# Nanobody substitutions at the surface of an Arachidicoccus transposase

The target, an Arachidicoccus transposase or possibly one domain of it: MYVELLLKEQEQKFQSQFKTLPNDRLVECFNKQVRCLSGNTIRRVYLSALKNEFLNRDFDCSIVLNKYGLRVQQKVRLENNRLVYAN

The starting nanobody binder, numbered sequentially along its chain: QVQLQESGGGLVQAGGSLRLSCAASGSSLPIYLMGWYRQAPGKQREFVAISSTERAVYAGSVKGRFTISRDNAKNTVYLQMNSLEPEDTAVYYCNVQTVLGSYWGQGTQVTVSA

Predicted complex (target, then binder):
């Protein structure tokens, strides 16, 4: 479906944007998504791109990962090369 | 909260043209997708056209007759509808998406008489 192609292109643009960010700014992007209950197609591909960039970084992001993707329930901070809950 | 203002609907004879507009206000976030859906009486809402900032996608039934465009500086999306047919009669809804939400207009009636 052509809509799926459009969404894949947008996901790649999000990924490219995330790659340019320093770690602190990338973590801020994650924290802005915490406790958002909206489900929409753009948010889904945004979070997918964010997950992919976390996995490409040289820090431990395991605390916000599960089998379904990113767990965006609590804010985090980067401490000693790993993500921890910031309260 | 994003608010949508739709305009441009009405009554037109088959073969005629209409241009719909939808202006989004109140968003502090980029609007990545803007699009149009329609719902005829007794039918489910169906996709018409959607635009990212750089490209557009159309339903097969309107391709070649309808053109979506957007003015990103004004957060406004348009639907130029040419060669209208009675089967295009529906309420047309604007939809926009940010990374935090999906927002719908109230709808505008388009009626195409034979």

Nothing here was measured; all structures and binding effects are computational predictions.

## CDR3 at the N40 loop and CDR2 along the N-terminal helix

The first mutant was T98S/S102D, in the binder's CDR3. T98 hydrogen-bonded through its backbone to target N40, and S102 rested against the same residue. Due to this pair, the predicted interaction was undermined, and the starting design stayed. Both contacts survived, leaving the loss unexplained and neither substitution singled out.

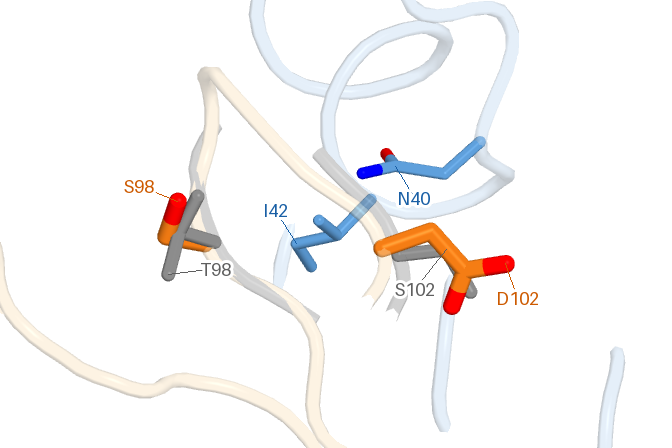
T98S/S102D near target N40 and I42, with old side chains in gray, new ones in orange and target residues in blue. Only one of the repeated predictions is pictured each time, with dashes for its possible hydrogen bonds; a bond that most other predictions lack is treated as absent in the text.

T53L changed a CDR2 residue that only grazed target K13. Predicted affinity was about the same, and the substitution was not kept. Leucine found no lasting contact, so its extra hydrophobic surface probably went unused.

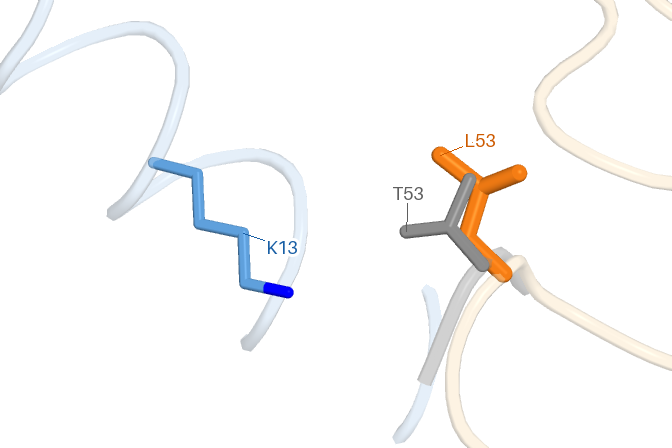
T53L beside target K13.

I50L, also in CDR2, replaced a residue lightly touching target V3 and L6. With leucine, the binder was predicted to hold the target about as firmly, and I50 stayed. L50 settled against V3, suggesting that either isomer suited this hydrophobic patch.

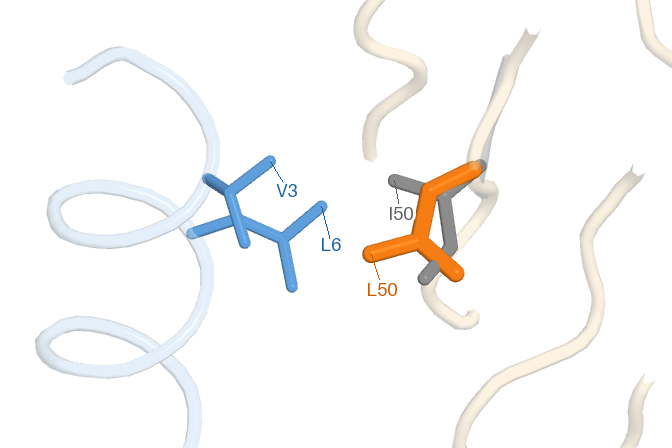
I50L with target V3 and L6.

S52K lengthened a small CDR2 side chain lying against target L6. The modelled interaction was undermined, and S52 stayed. Lysine kept L6 and hydrogen-bonded to target Q10, but brought its positive charge near target K13. Binder E54 lost its salt bridge to K13, and binder R55 its packing against target E9. Bulk and repulsion probably outweighed the new bond.

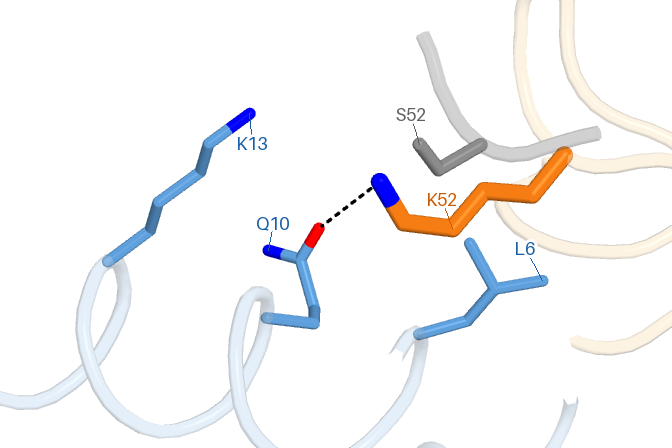
S52K among target L6, Q10 and K13.

## The CDR3 tip and its neighbors

G101N added a side chain where CDR3's backbone hydrogen-bonded to target N40. Predicted affinity improved, and this mutant became the best design so far. Asparagine made the same backbone bond, so its own contacts did not explain the gain. Being less flexible than glycine, it may have steadied the loop.

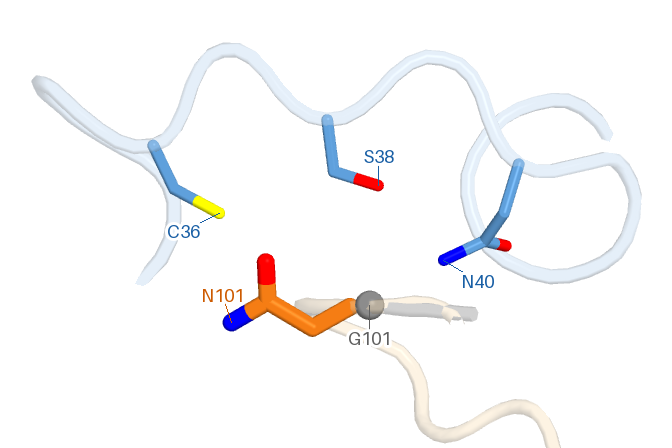
G101N beside target C36, S38 and N40.

In Y32R/V99D, CDR1's Y32 had touched target F14 and I42, while CDR3's V99 had touched target F14 and Y46 and bonded through its backbone to target Q33. With both changed, the binder was predicted to hold the target far less firmly, and the pair was dropped. No reliable bound arrangement emerged. Charges beside this hydrophobic surface would probably be costly to strip of water, though the two effects could not be separated.

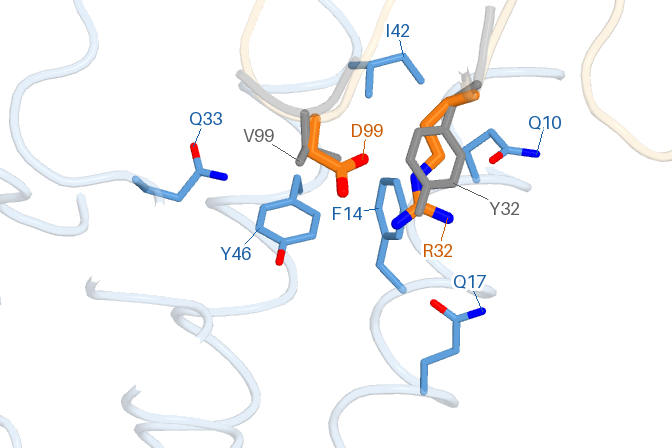
Y32R/V99D near target F14, Q33, I42 and Y46.

E54D/L100P came next. E54 formed a salt bridge with target K13 while lying near the like-charged target E9; L100 touched target Q33 and C36, with a backbone bond to S38. The pair undermined the computed interaction and was set aside. D54 kept the bridge, and P100 touched target C36 and R43, with backbone bonds to S38 and N40. Binder V99, however, traded target F14 and Q33 for I42 and R43. Proline may have reshaped the loop, but the shorter acid could also have contributed.

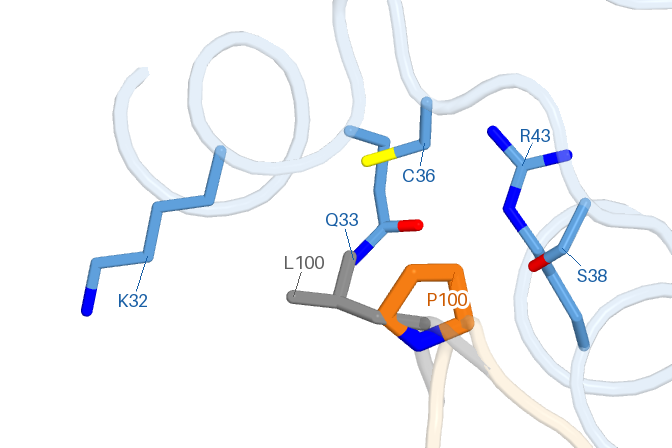
L100P among target K32, Q33, C36, S38 and R43.

## Around target I42 and L6

Q97E altered a CDR3 glutamine that lay against target N40 and I42 and hydrogen-bonded to the backbone of T41 and I42. Predicted affinity improved, and Q97E joined G101N in the best design so far. Glutamate kept those contacts, adding a hydrogen bond to N40 and packing against T41. Target T41 and I42 begin a helix, where exposed backbone NH groups tend to welcome a negative charge, so the carboxylate probably fitted especially well.

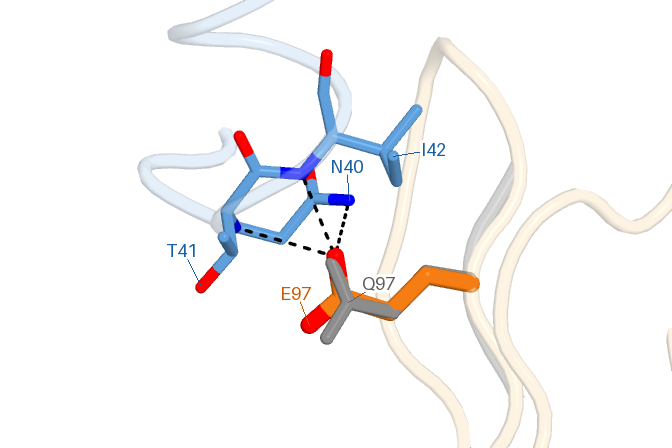
Q97E with target N40, T41 and I42.

L33R replaced a CDR1 leucine resting on target I42. With arginine, the binder was expected to hold the target far less firmly, and L33 stayed. R33 still reached I42, but binder S52 lost target L6, binder V57 lost target V3, and binder E97 lost its bond to target N40. A large, charged group in hydrophobic surroundings probably unsettled both sides of the interface.

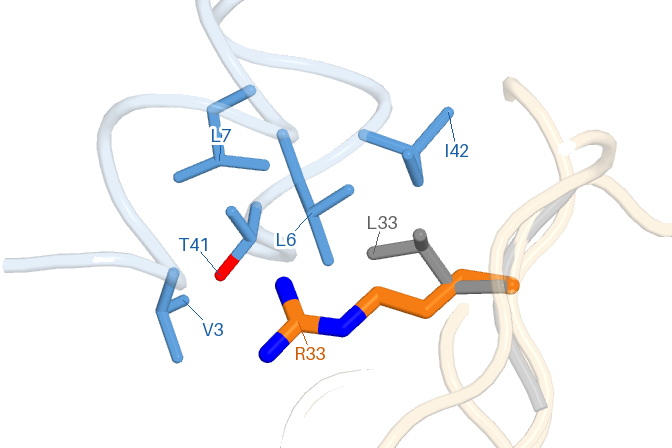
L33R among target V3, L6, L7, T41 and I42.

E97Q/N101P changed both the glutamate bonded to target N40, T41 and I42 and the asparagine whose backbone bonded to N40. Due to these substitutions, the predicted interaction was severely undermined, and neither was kept. Q97 still bonded to T41 and I42 but not N40, while P101 only brushed the target loop. Proline has no backbone NH to donate, a plausible cause, although the charge at position 97 vanished at the same time.

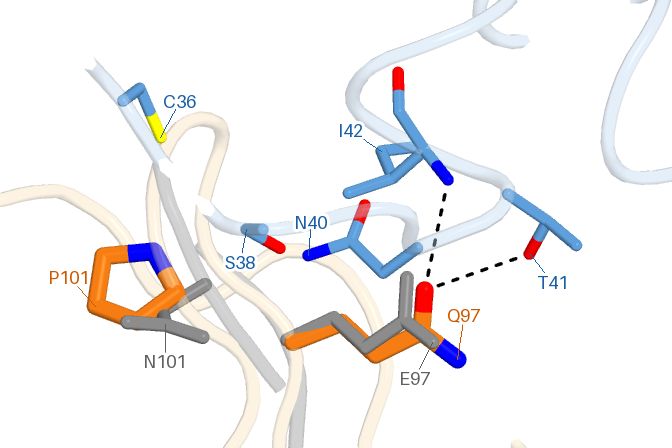
E97Q/N101P near target C36, S38, N40, T41 and I42.

S102T added a methyl group to the serine lying against target N40. Predicted affinity fell sharply, and S102 stayed. Threonine formed its own hydrogen bond to N40, but binder E97 lost its bond there, and binder V99 lost its backbone bond to target Q33. The branched side chain may have nudged CDR3 out of place, gaining a bond at its neighbors' expense.

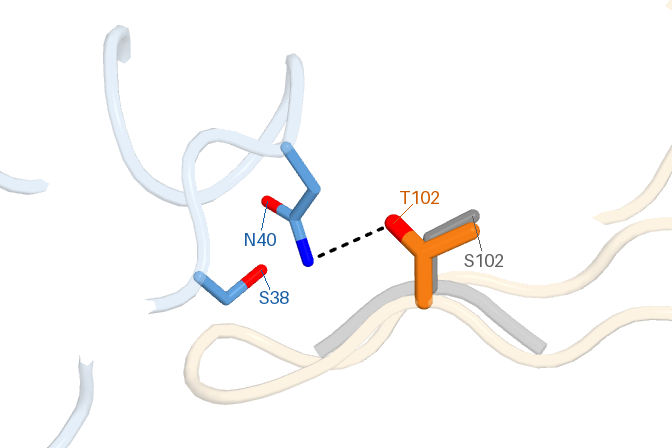
S102T beside target S38 and N40.

S52E put an acid in place of the CDR2 serine touching target L6. The binder was predicted to hold the target less firmly, and the substitution was dropped. Glutamate touched L6 but formed no salt bridge with target K13, and binder R55 again lost its packing against target E9. Since both charges had fared poorly, this site probably preferred something small and neutral.

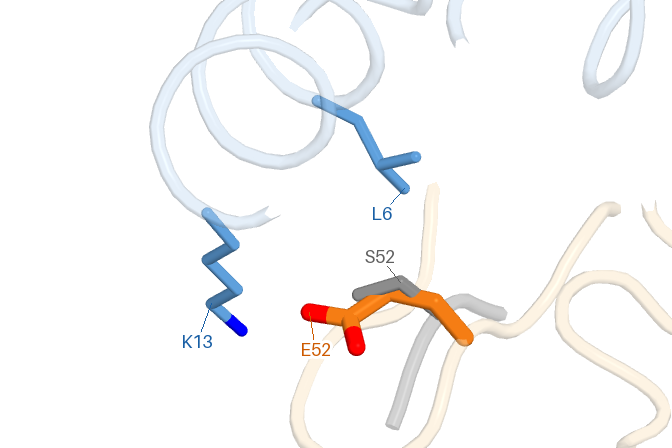
S52E with target L6 and K13.

E97R reversed the charge of the residue bonded to target N40 and the T41 and I42 backbone. The computed interaction was greatly undermined, and E97 stayed. The binder could no longer be placed on the target with confidence. Arginine is a bulky hydrogen-bond donor, probably mismatched to a site that itself offered donors.

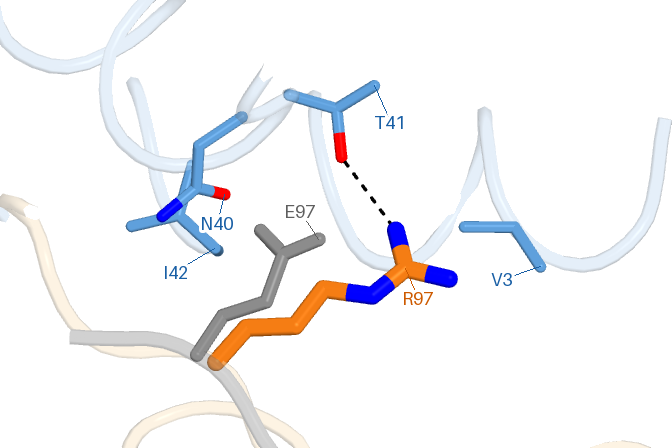
E97R near target V3, N40, T41 and I42.

## CDR1 and CDR3 across the target's C36 to I42 stretch

In Y32V/L100K, the tyrosine had touched target F14 and I42, and the leucine had touched target Q33 and C36, with a backbone bond to S38. Predicted affinity improved, and both substitutions entered the best design so far. V32 kept F14 and I42 and added target Q10. K100 retained C36 and S38 and hydrogen-bonded to the backbone of target K32, while binder I50 closed against target V3 and L6. Snugger seating, the lysine's reach or both could have been responsible.

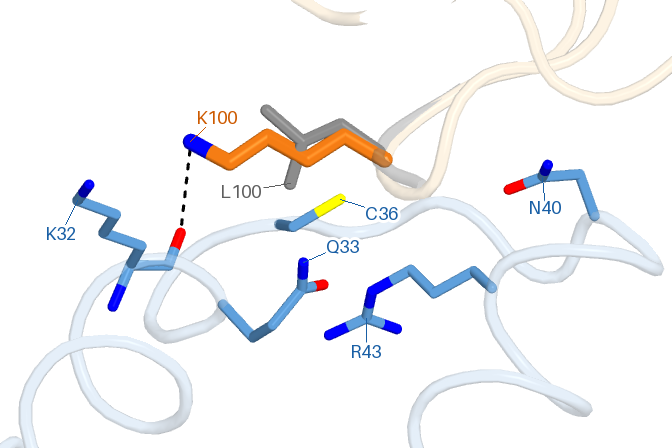
L100K among target K32, Q33, C36, N40 and R43.

E97L made the side chain bonded to target N40, T41 and I42 nonpolar. With leucine, the binder was predicted to hold the target far less firmly, so E97 stayed. L97 touched N40 and I42 without hydrogen bonds. Binder L33 gained target L6, but binder I50 and R55 lost it, and I50 also left target V3. Covering polar backbone groups without bonding to them was probably costly.

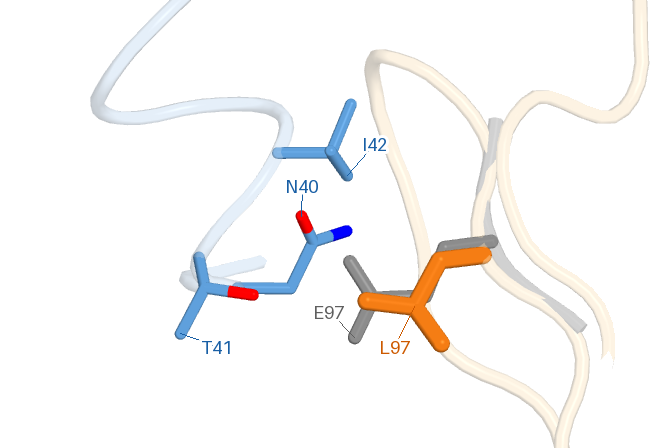
E97L with target N40, T41 and I42.

E97V replaced that same hydrogen-bonding glutamate with a shorter, branched residue. Due to valine, the modelled interaction was heavily undermined, and it was discarded. The contacts shifted just as with leucine, pointing to the missing polar group more than to size.

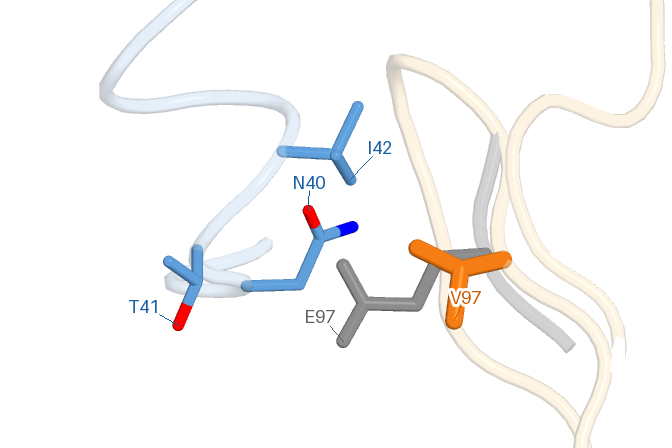
E97V beside target N40, T41 and I42.

E97Q, this time alone, swapped the carboxylate facing target N40, T41 and I42 for an amide. Predicted affinity was reduced, and E97 remained. Glutamine bonded to all the same residues but packed only against I42. The milder loss suggested that hydrogen bonding supplied much of this position's value, with charge and closer fit adding more. It also implied that proline had contributed to the larger drop with E97Q/N101P.

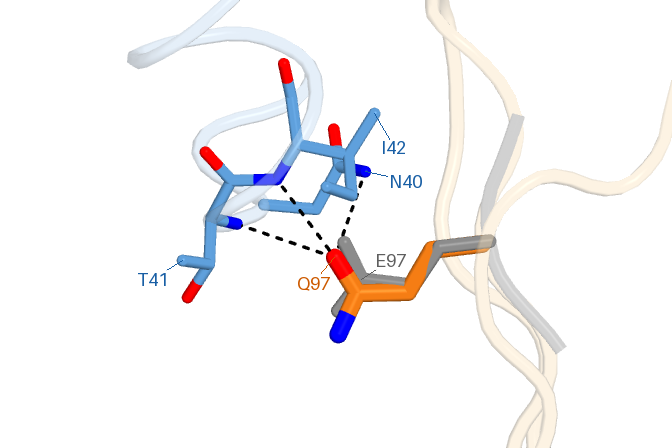
E97Q against target N40, T41 and I42.

Y58V/K100N changed a CDR2 tyrosine with no persistent target contact, along with the lysine that touched target C36 and bonded to K32 and S38. The binder was expected to hold the target less firmly, and the pair was dropped. V58 likewise made no lasting contact. N100 kept C36 and S38 but missed K32; binder I50 lost target V3 and L6, and binder V99 its bond to target Q33. Asparagine was probably too short, although an indirect effect of Y58V remained possible.

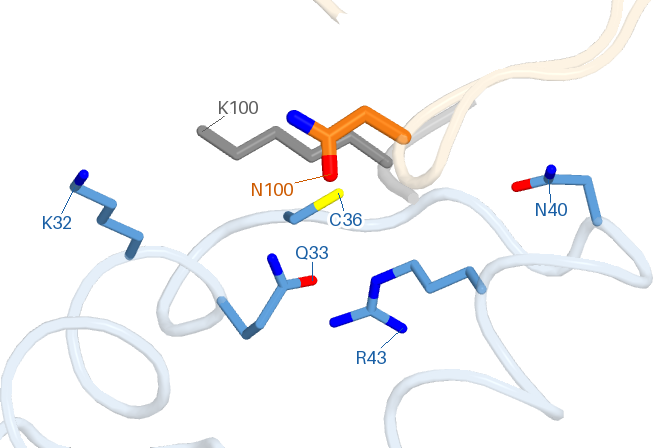
K100N among target K32, Q33, C36, N40 and R43.

L33M gave the CDR1 residue on target I42 a more flexible side chain. The predicted interaction was essentially undisturbed, and L33 stayed. Methionine kept I42 and also reached target L6 and Q10, while binder S52 lost L6. These changes may have cancelled out; unlike arginine, methionine preserved the site's hydrophobic character.

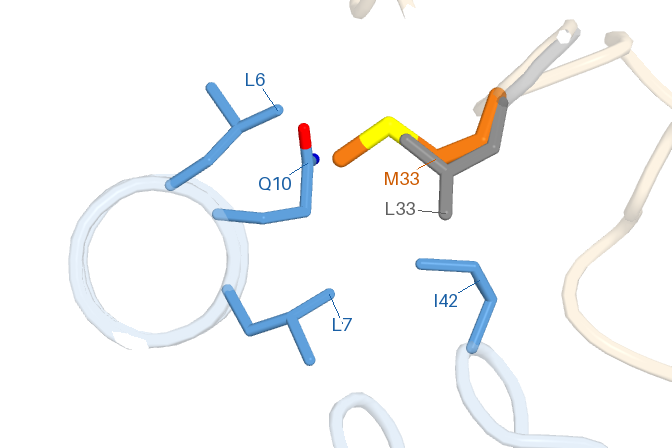
L33M with target L6, L7, Q10 and I42.

## The whole interface

The best design overall carried Y32V/Q97E/L100K/G101N. It was predicted to bind far better than the starting nanobody, with a confidently modelled interface.

Its sequence: QVQLQESGGGLVQAGGSLRLSCAASGSSLPIVLMGWYRQAPGKQREFVAISSTERAVYAGSVKGRFTISRDNAKNTVYLQMNSLEPEDTAVYYCNVETVKNSYWGQGTQVTVSA

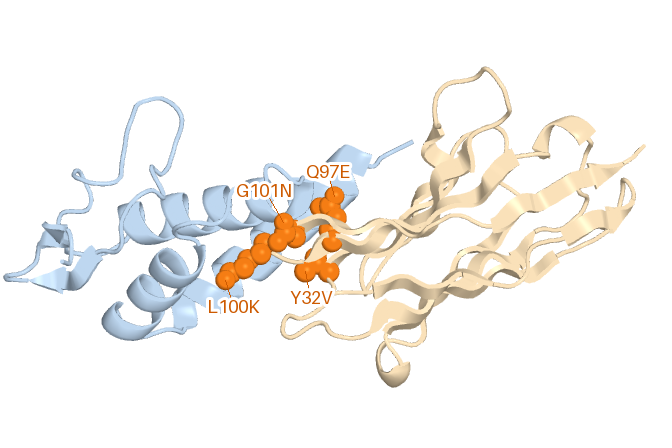
The final complex, with the target pale blue, the binder pale orange and side chains that differ from the start as orange spheres.

The predictions favored, above all, glutamate at binder position 97, bonding to target N40 and the backbone of T41 and I42. Glutamine was second best, and nonpolar or positive replacements were far poorer. Beside it, the backbone of binder residues 98 to 101 bonded to target Q33, S38 and N40. Asparagine was preferred at 101 and serine at 102, while a long lysine at 100 reached target K32, though its benefit was never isolated.

The models also favored hydrophobic side chains over the target's nonpolar surface: valine at binder positions 32 and 99 against F14, leucine or methionine at 33 against I42, and isoleucine or leucine at 50 near V3, alongside binder F47 and V57. In CDR2, a small serine suited position 52, while E54 and R55 paired with target K13 and E9. The changes to avoid, by these predictions, were charges at binder positions 33 and 52 or at 32 and 99 together, threonine at 102 and probably proline in the CDR3 tip.